# Substitutions in a minibinder against an HP0495 family protein

The target is an HP0495 family protein from Campylobacterales.

Target sequence: MATTCDLNLANKEVHIDYPCHWEYKVIVHAHVDVKAPLAQILETREYSLTLSNNSKAGTYTSYSARVLVTSHEERKALFSALKAHPSIKYVL

Starting binder: MDEDAEAMINVFEEKGLKKLAEKIKILMRKVPGKSKKAREMALIAFVNIYGMSKDRKEALKEIDKLLQ

This is the structural model for those sequences.
């Protein structure tokens, strides 16, 4: 089973060991159905999706999408695809 | 505080990335003028550096360049 990864694991100059479960924080307007763009981008990949938080003003909702990624290149490609989707405001 | 920046700061703090959250605050103080478009472009640049970086050290280094 692959480990969970994020930039905190890399903060001691230890590189990220792939494959791992990367957590993308997907920020959308509060009424947006986040499942549709995730299904479109992630296709057949297994991932988990959980509601994370709302902004103080209530404009945005964030979700945690934990996705198994196999390389730095795949992580960046998925980041770029998520960032480019018109229904997704920000991805972190 | 800008609502977009607030949302990002909350995410970074949840992830334990305190230095990145602080740098968003610095970025918002340095954005030229008060244009909403200019602030959005700056946040998009920040997010792209973060997401394309291989580790925290690279992210902070490249973000410091953005802040200059």
């Amino acid at each position: 089973m692959a480990t969970t990864c994020d930039l905190n694991l890399a903060n001691k100059e230890v590189h990220i060991d792939y494959p791992c479960h990367w957590e993308y924080k997907v920020i959308v307007h509060a009424h947006v159905d986040v499942k549709a763009p995730l299904a479109q981008i992630l296709e057949t990949r297994e991932y988990s999706l959980t509601l994370s938080n709302n902004s103080k003003a209530g404009t945005y909702t964030s979700y945690s999408a934990r996705v198994l990624v196999t390389s730095h290149e795949e992580r960046k490609a998925l980041f770029s695809a998520l960032k480019a989707h018109p229904s997704i405001k920000y991805v972190l | 505080m800008d609502e977009d920046a607030e949302a990002m700061i909350n995410v970074f703090e949840e992830k334990g990335l305190k230095k990145l959250a602080e740098k968003i605050k610095i970025l918002m103080r340095k954005v030229p003028g008060k244009s909403k478009k200019a602030r959005e472009m700056a946040l998009i640049a920040f997010v792209n550096i973060y997401g394309m970086s291989k580790d925290r050290k690279e992210a902070l280094k490249e973000i410091d360049k953005l802040l200059q």

All structures and effects described here come from computational prediction, not from measurement.

## Helix 1, helix 3 and the adjoining loop

The first design was E6R/S53D. Binder Glu6, in helix 1, had rested against target Lys56, and the backbone of loop residue Ser53 had hydrogen-bonded to target Arg75. The predicted effect was strongly negative. No reliable complex emerged, though an arginine beside a lysine suggests charge repulsion.

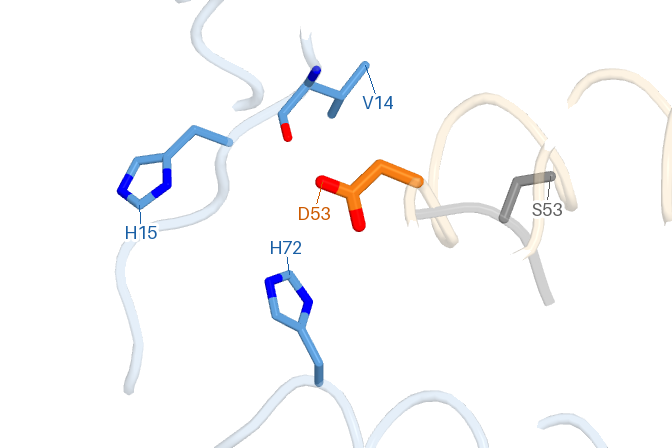
S53D near target Val14, His15 and His72, with the old side chain gray, the new one orange and target residues blue. Each close-up shows one of several predicted models, with close polar atoms joined by dashes; the text counts only contacts that most of the models share.

In V47L/N48D/M52Q/D55Y, binder Val47 of helix 3 had packed against target Phe79, and Met52 against Lys76 and Phe79. Binder Asn48 had only grazed target Phe79 and Lys83, as Asp55 had Leu7 and Ala10. This design underperformed badly in silico and could not be placed with confidence. Glutamine may cover an aromatic ring less well than methionine, but any of the substitutions could have contributed.

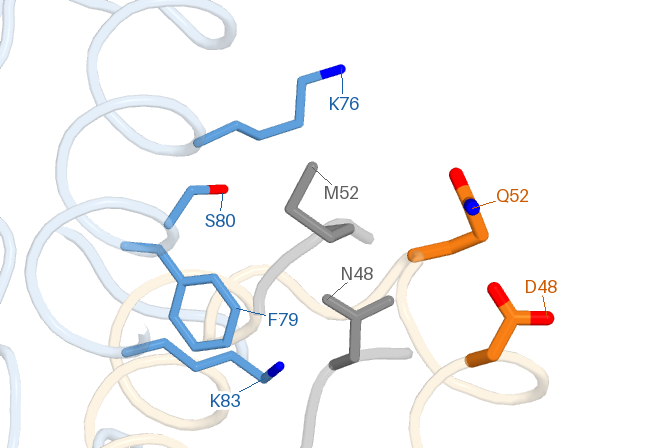
M52Q and N48D overlaid on the earlier pose, with target Lys76, Phe79, Ser80 and Lys83.

E6G/K15R altered helix 1 at Glu6, the neighbor of target Lys56, and at Lys15, which had formed a salt bridge with target Glu23, hydrogen-bonded to its backbone and to Asn8, and lain against Lys25. The pair was expected to hurt greatly. Its pose was uncertain; glycine may have loosened the helix, or arginine may have fitted poorly despite keeping the charge.

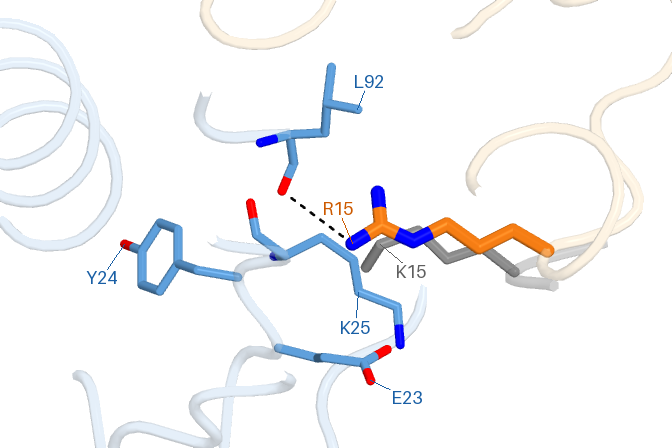
K15R with target Glu23, Tyr24, Lys25 and Leu92.

E14P/E40P replaced binder Glu14, which had paired with target Lys25 and hydrogen-bonded to Ser52 and Asn53, and Glu40, which had paired with target Lys89. It was predicted to be highly deleterious, with no dependable binding mode. Proline lacks a backbone NH, so it probably disturbed helices 1 and 3 as well as removing their salt bridges.

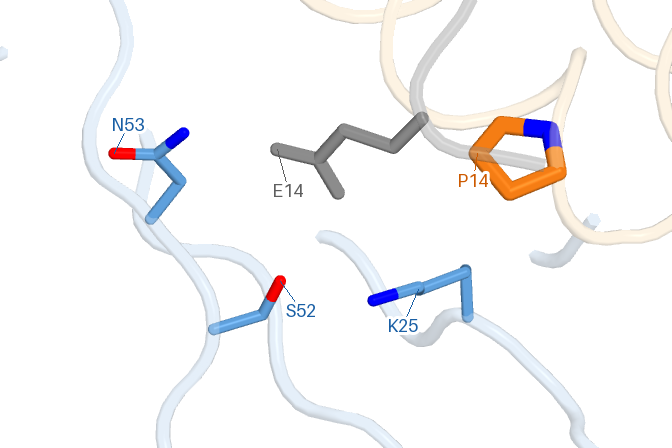
E14P overlaid on the earlier pose, with target Lys25, Ser52 and Asn53.

## Polar contacts along helix 1 and helix 4

E6D/E14F/R56Q/K57R again changed the binder glutamates facing target Lys56 and Lys25. In helix 4, Arg56 had touched target Asn11, while Lys57 had no stable partner. The predicted effect was negative. Binder Arg57 gained a salt bridge to target Glu13, but Asp6 lost contact, Gln56 only skimmed the surface, and Phe14 lay on target Lys25 without polar bonds. Those losses plausibly outweighed the gain.

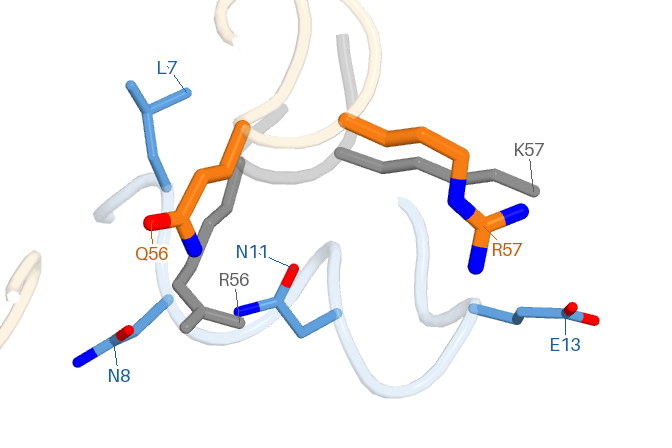
R56Q and K57R with target Leu7, Asn8, Asn11 and Glu13.

Next came D4V/G16A. Binder Asp4 had packed against and hydrogen-bonded to target Tyr60 and Tyr90, while loop residue Gly16 had brushed target Asn8. The design fell far short in silico and yielded no trustworthy pose. Valine cannot hydrogen-bond to tyrosine hydroxyls, and alanine may have strained the loop.

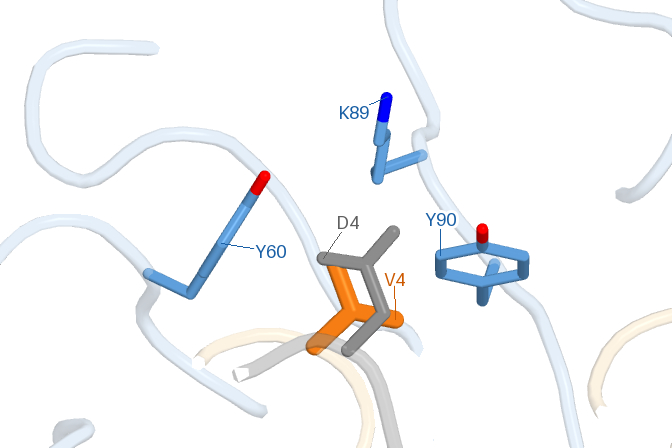
D4V with target Tyr60, Lys89 and Tyr90.

K15E/M52S reversed the binder charge facing target Glu23 and shortened the side chain covering target Lys76 and Phe79. The changes were expected to hurt severely. The model found no convincing arrangement, consistent with repulsion between glutamates, lost nonpolar packing, or both.

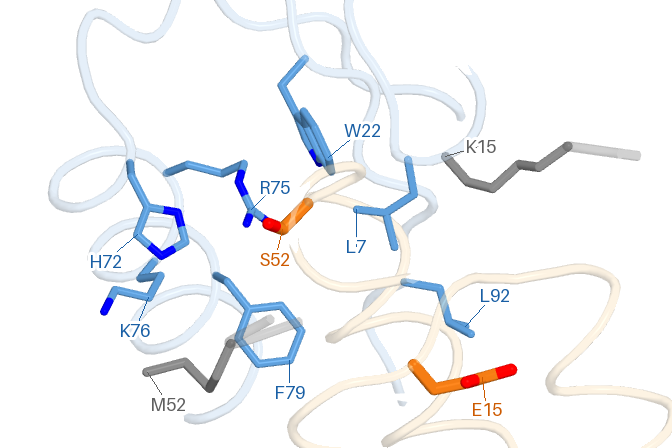
K15E and M52S overlaid on the earlier pose, with target Leu7, Trp22, His72, Arg75, Lys76, Phe79 and Leu92.

## The target's strands and neighboring loops

A7I/M8I changed adjacent residues in helix 1. Binder Ala7 had scarcely reached target Ile27 and Tyr60, and Met8 had packed on Tyr90 and Leu92. The predicted effect was positive, making this the best design so far and the basis for the next designs. Binder Ile7 packed on target Ile27, Ser55 and Tyr60, while Ile8 kept methionine's partners. Binder Glu6 also gained a hydrogen bond to the backbone of target Lys56, although Lys15 left target Lys25. Ile7 probably filled space that alanine had left open, but neither substitution was tested alone.

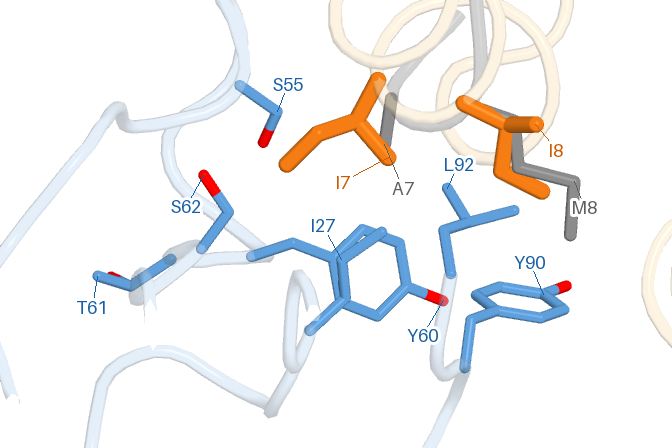
A7I and M8I with target Ile27, Ser55, Tyr60, Thr61, Ser62, Tyr90 and Leu92.

In E3F/L17Q, binder Glu3 had hydrogen-bonded to target Ser55 and Thr59 and nestled against Ala57 and Tyr60. Binder Leu17 had touched target Leu7 and Asn8. The design greatly underperformed the best so far in silico. Its placement was unresolved, but phenylalanine cannot supply those hydrogen bonds, and glutamine is less suited to nonpolar packing.

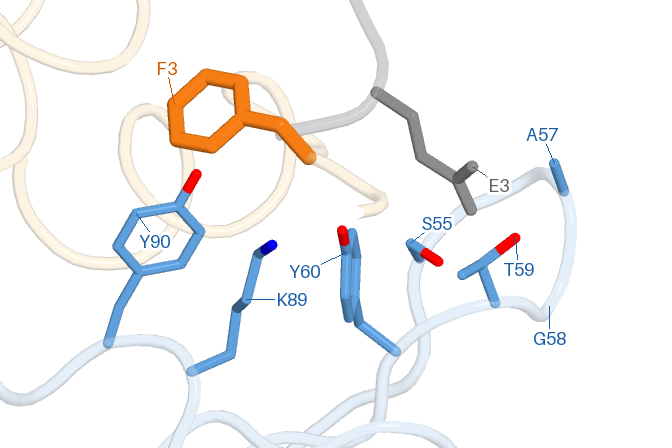
E3F overlaid on the earlier pose, with target Ser55, Ala57, Gly58, Thr59, Tyr60, Lys89 and Tyr90.

I44L/D55E involved binder Ile44, which had packed on target Tyr90, and Asp55, in marginal contact with target Leu7. It was predicted to be strongly deleterious and gave no reliable pose. The contacts did not explain so large an effect from such conservative changes.

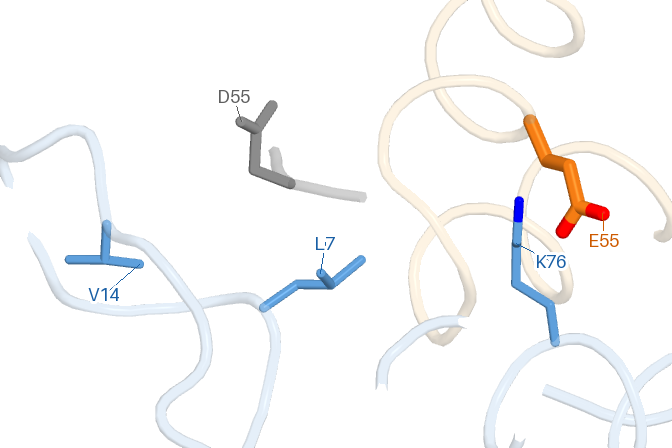
D55E overlaid on the earlier pose, with target Leu7, Val14 and Lys76.

I8F/M52S/S53E/R56E changed binder Ile8, against target Tyr90 and Leu92, and Met52, against Lys76 and Phe79. It also replaced binder Ser53 and Arg56, hydrogen-bonded to target Arg75 and Asn8 respectively. The predicted effect was heavily negative, and the complex was poorly defined. Crowding by phenylalanine or the loss of methionine's packing could have been responsible.

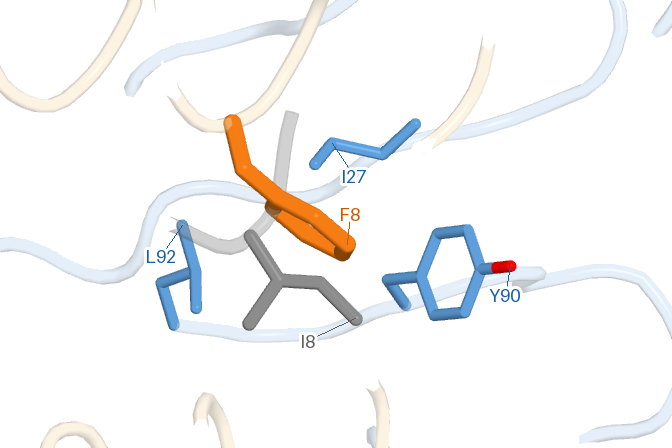
I8F with target Ile27, Tyr90 and Leu92.

## Around target Phe79, Tyr90 and Lys25

In I9V/A38E/V47L/R56E, binder Ile9 and Ala38 had made no lasting target contact, Val47 had packed on target Phe79 and Leu92, and Arg56 had bonded to target Asn8. The combination was predicted to be neutral and was not kept. Binder Leu47 traded target Phe79 for Tyr90, Glu56 only grazed target Leu7, and the other new residues stayed clear. Exchanging one aromatic partner for another may have changed little.

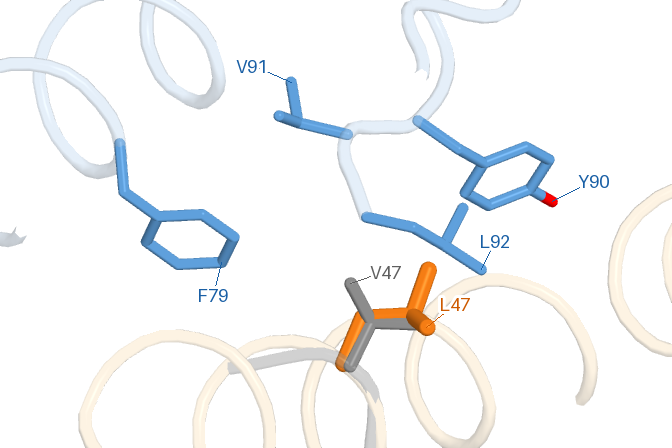
V47L with target Phe79, Tyr90, Val91 and Leu92.

E14P/L43I replaced binder Glu14, salt-bridged to target Lys25, and Leu43, which had barely reached target Tyr90. It was expected to hurt. Binder Ile43 now packed on Tyr90, but Pro14 made no stable contact, and nearby Lys15 lost its hydrogen bond to the backbone of target Glu23. Proline had probably distorted this end of helix 1.

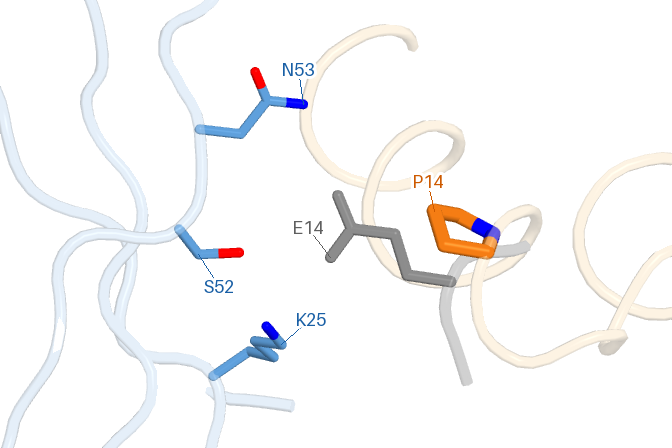
E14P with target Lys25, Ser52 and Asn53.

G51L/M52Q altered the end of helix 3, where the backbone of Gly51 had bonded to target Arg75 and Met52 had covered target Lys76 and Phe79. The design underperformed by a wide margin in silico. Binder Leu51 reached target Phe79 and Leu92, but the Arg75 bond vanished, Gln52 lost contact, and Lys15 lost its salt bridge to target Glu23. Added bulk at position 51 may have displaced a closely fitted helix end.

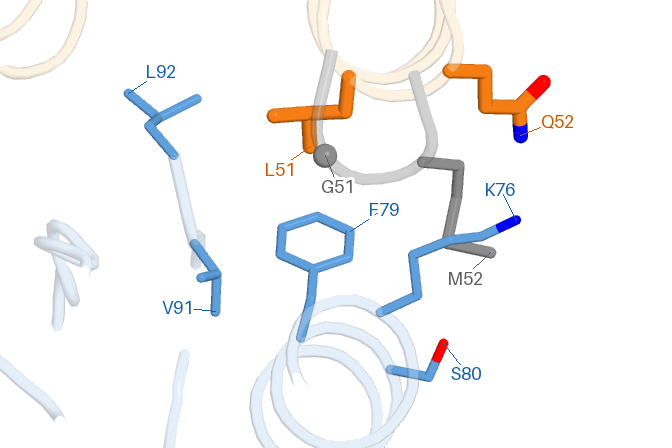
G51L and M52Q with target Lys76, Phe79, Ser80, Val91 and Leu92.

V11A/E14Q changed binder Val11, which had packed on target Lys25 and Leu92, and Glu14, the salt-bridge partner of Lys25. The pair was predicted to be beneficial and was carried forward as the best design so far. Binder Ala11 still touched Lys25, Gln14 hydrogen-bonded to target Lys25 and Ser52, and Ile7 extended to target Asn53 and Ser62. Binder Lys15 lost its salt bridge, and Val47 left target Phe79. The smaller alanine may have let helix 1 settle closer while glutamine preserved polar bonding.

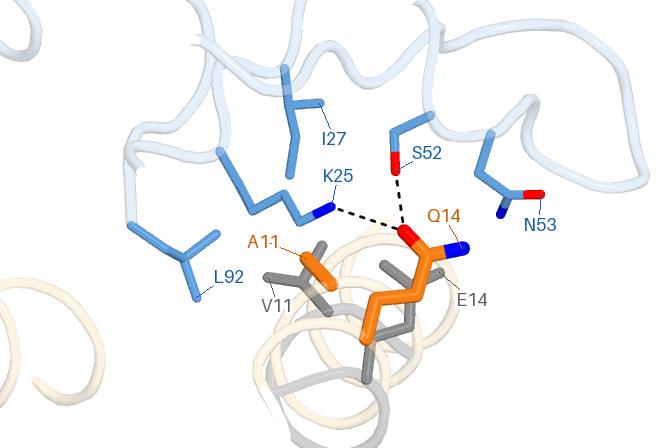
E14Q and V11A with target Lys25, Ile27, Ser52, Asn53 and Leu92.

On that background came I9V/V47L/D55N/R56E. Binder Val47 had by then packed only on target Leu92, and the other replaced residues had no persistent contacts. This design outperformed its parent in silico and became the best so far. Binder Leu47 touched both target Tyr90 and Leu92, Asn55 and Glu56 brushed target Leu7, and Val9 stayed clear. Leucine may have helped by adding an aromatic contact with none left to give up. However, the similar combination had been neutral earlier, so D55N or the changed background could also account for the gain.

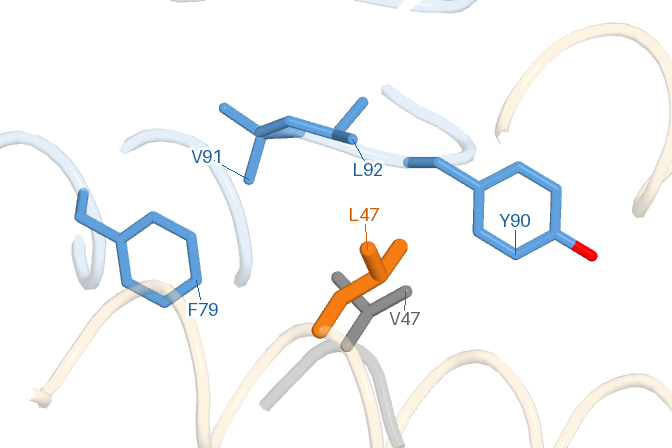
V47L with target Phe79, Tyr90, Val91 and Leu92.

D4V/N10G/I44Y/N48V replaced binder Asp4, bonded to target Tyr60 and Tyr90, and Asn10, which had lightly touched target Asn53. Binder Ile44 and Asn48 had packed on target Tyr90 and Lys83 respectively. The predicted effect was negative. Positions 4, 44 and 48 kept their packing partners, but Val4 made no hydrogen bonds and Gly10 no stable contact. The missing bonds and a more flexible helix were plausible causes.

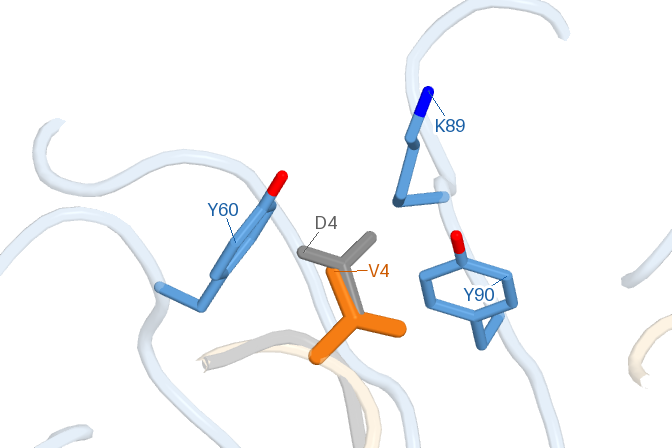
D4V with target Tyr60, Lys89 and Tyr90.

## What this target wants from a binder

The best design overall combined A7I/M8I, V11A/E14Q and I9V/V47L/D55N/R56E. It far outperformed the starting binder in silico, with a confidently modelled interface.

Final binder: MDEDAEIIVNAFEQKGLKKLAEKIKILMRKVPGKSKKAREMALIAFLNIYGMSKNEKEALKEIDKLLQ

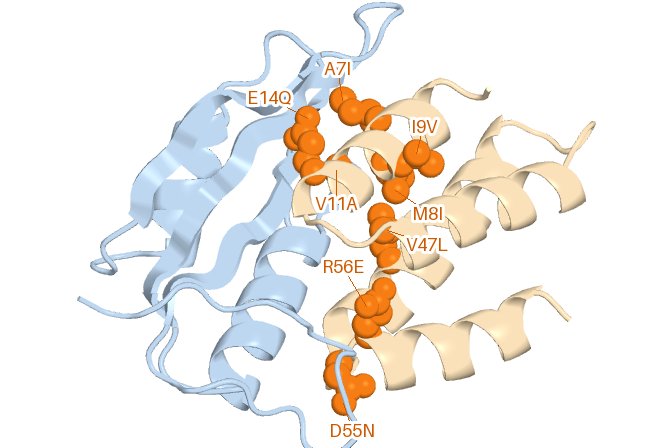
The final complex, with the target pale blue, the binder pale orange and side chains that differ from the start as orange spheres.

The predictions favored a nonpolar center on helix 1: isoleucine at binder position 7 against target Ile27 and Tyr60, isoleucine at 8 against Tyr90, a small residue at 11, and Phe12 against Leu92. Around it they favored hydrogen-bonding side chains, with binder Glu3 at target Ser55 and Thr59, Asp4 at the tyrosines, Glu6 at Lys56, Gln14 at Lys25 and Ser52, and Lys15 at Glu23.

On helix 3, the favored design had aliphatic residues at 44 and 47 against target Tyr90, Tyr50 against Leu7 and Leu92, and Glu40 paired with Lys89. It kept Gly51 and Ser53, whose backbones bonded to target Arg75, and Met52 over Phe79.

The predictions disfavored designs with proline or new glycine in the helices, nonpolar residues at 3, 4 or 14, bulk at 51, polar residues at 52, or acids at 53. Because substitutions always came in groups, these preferences are inferences rather than isolated effects.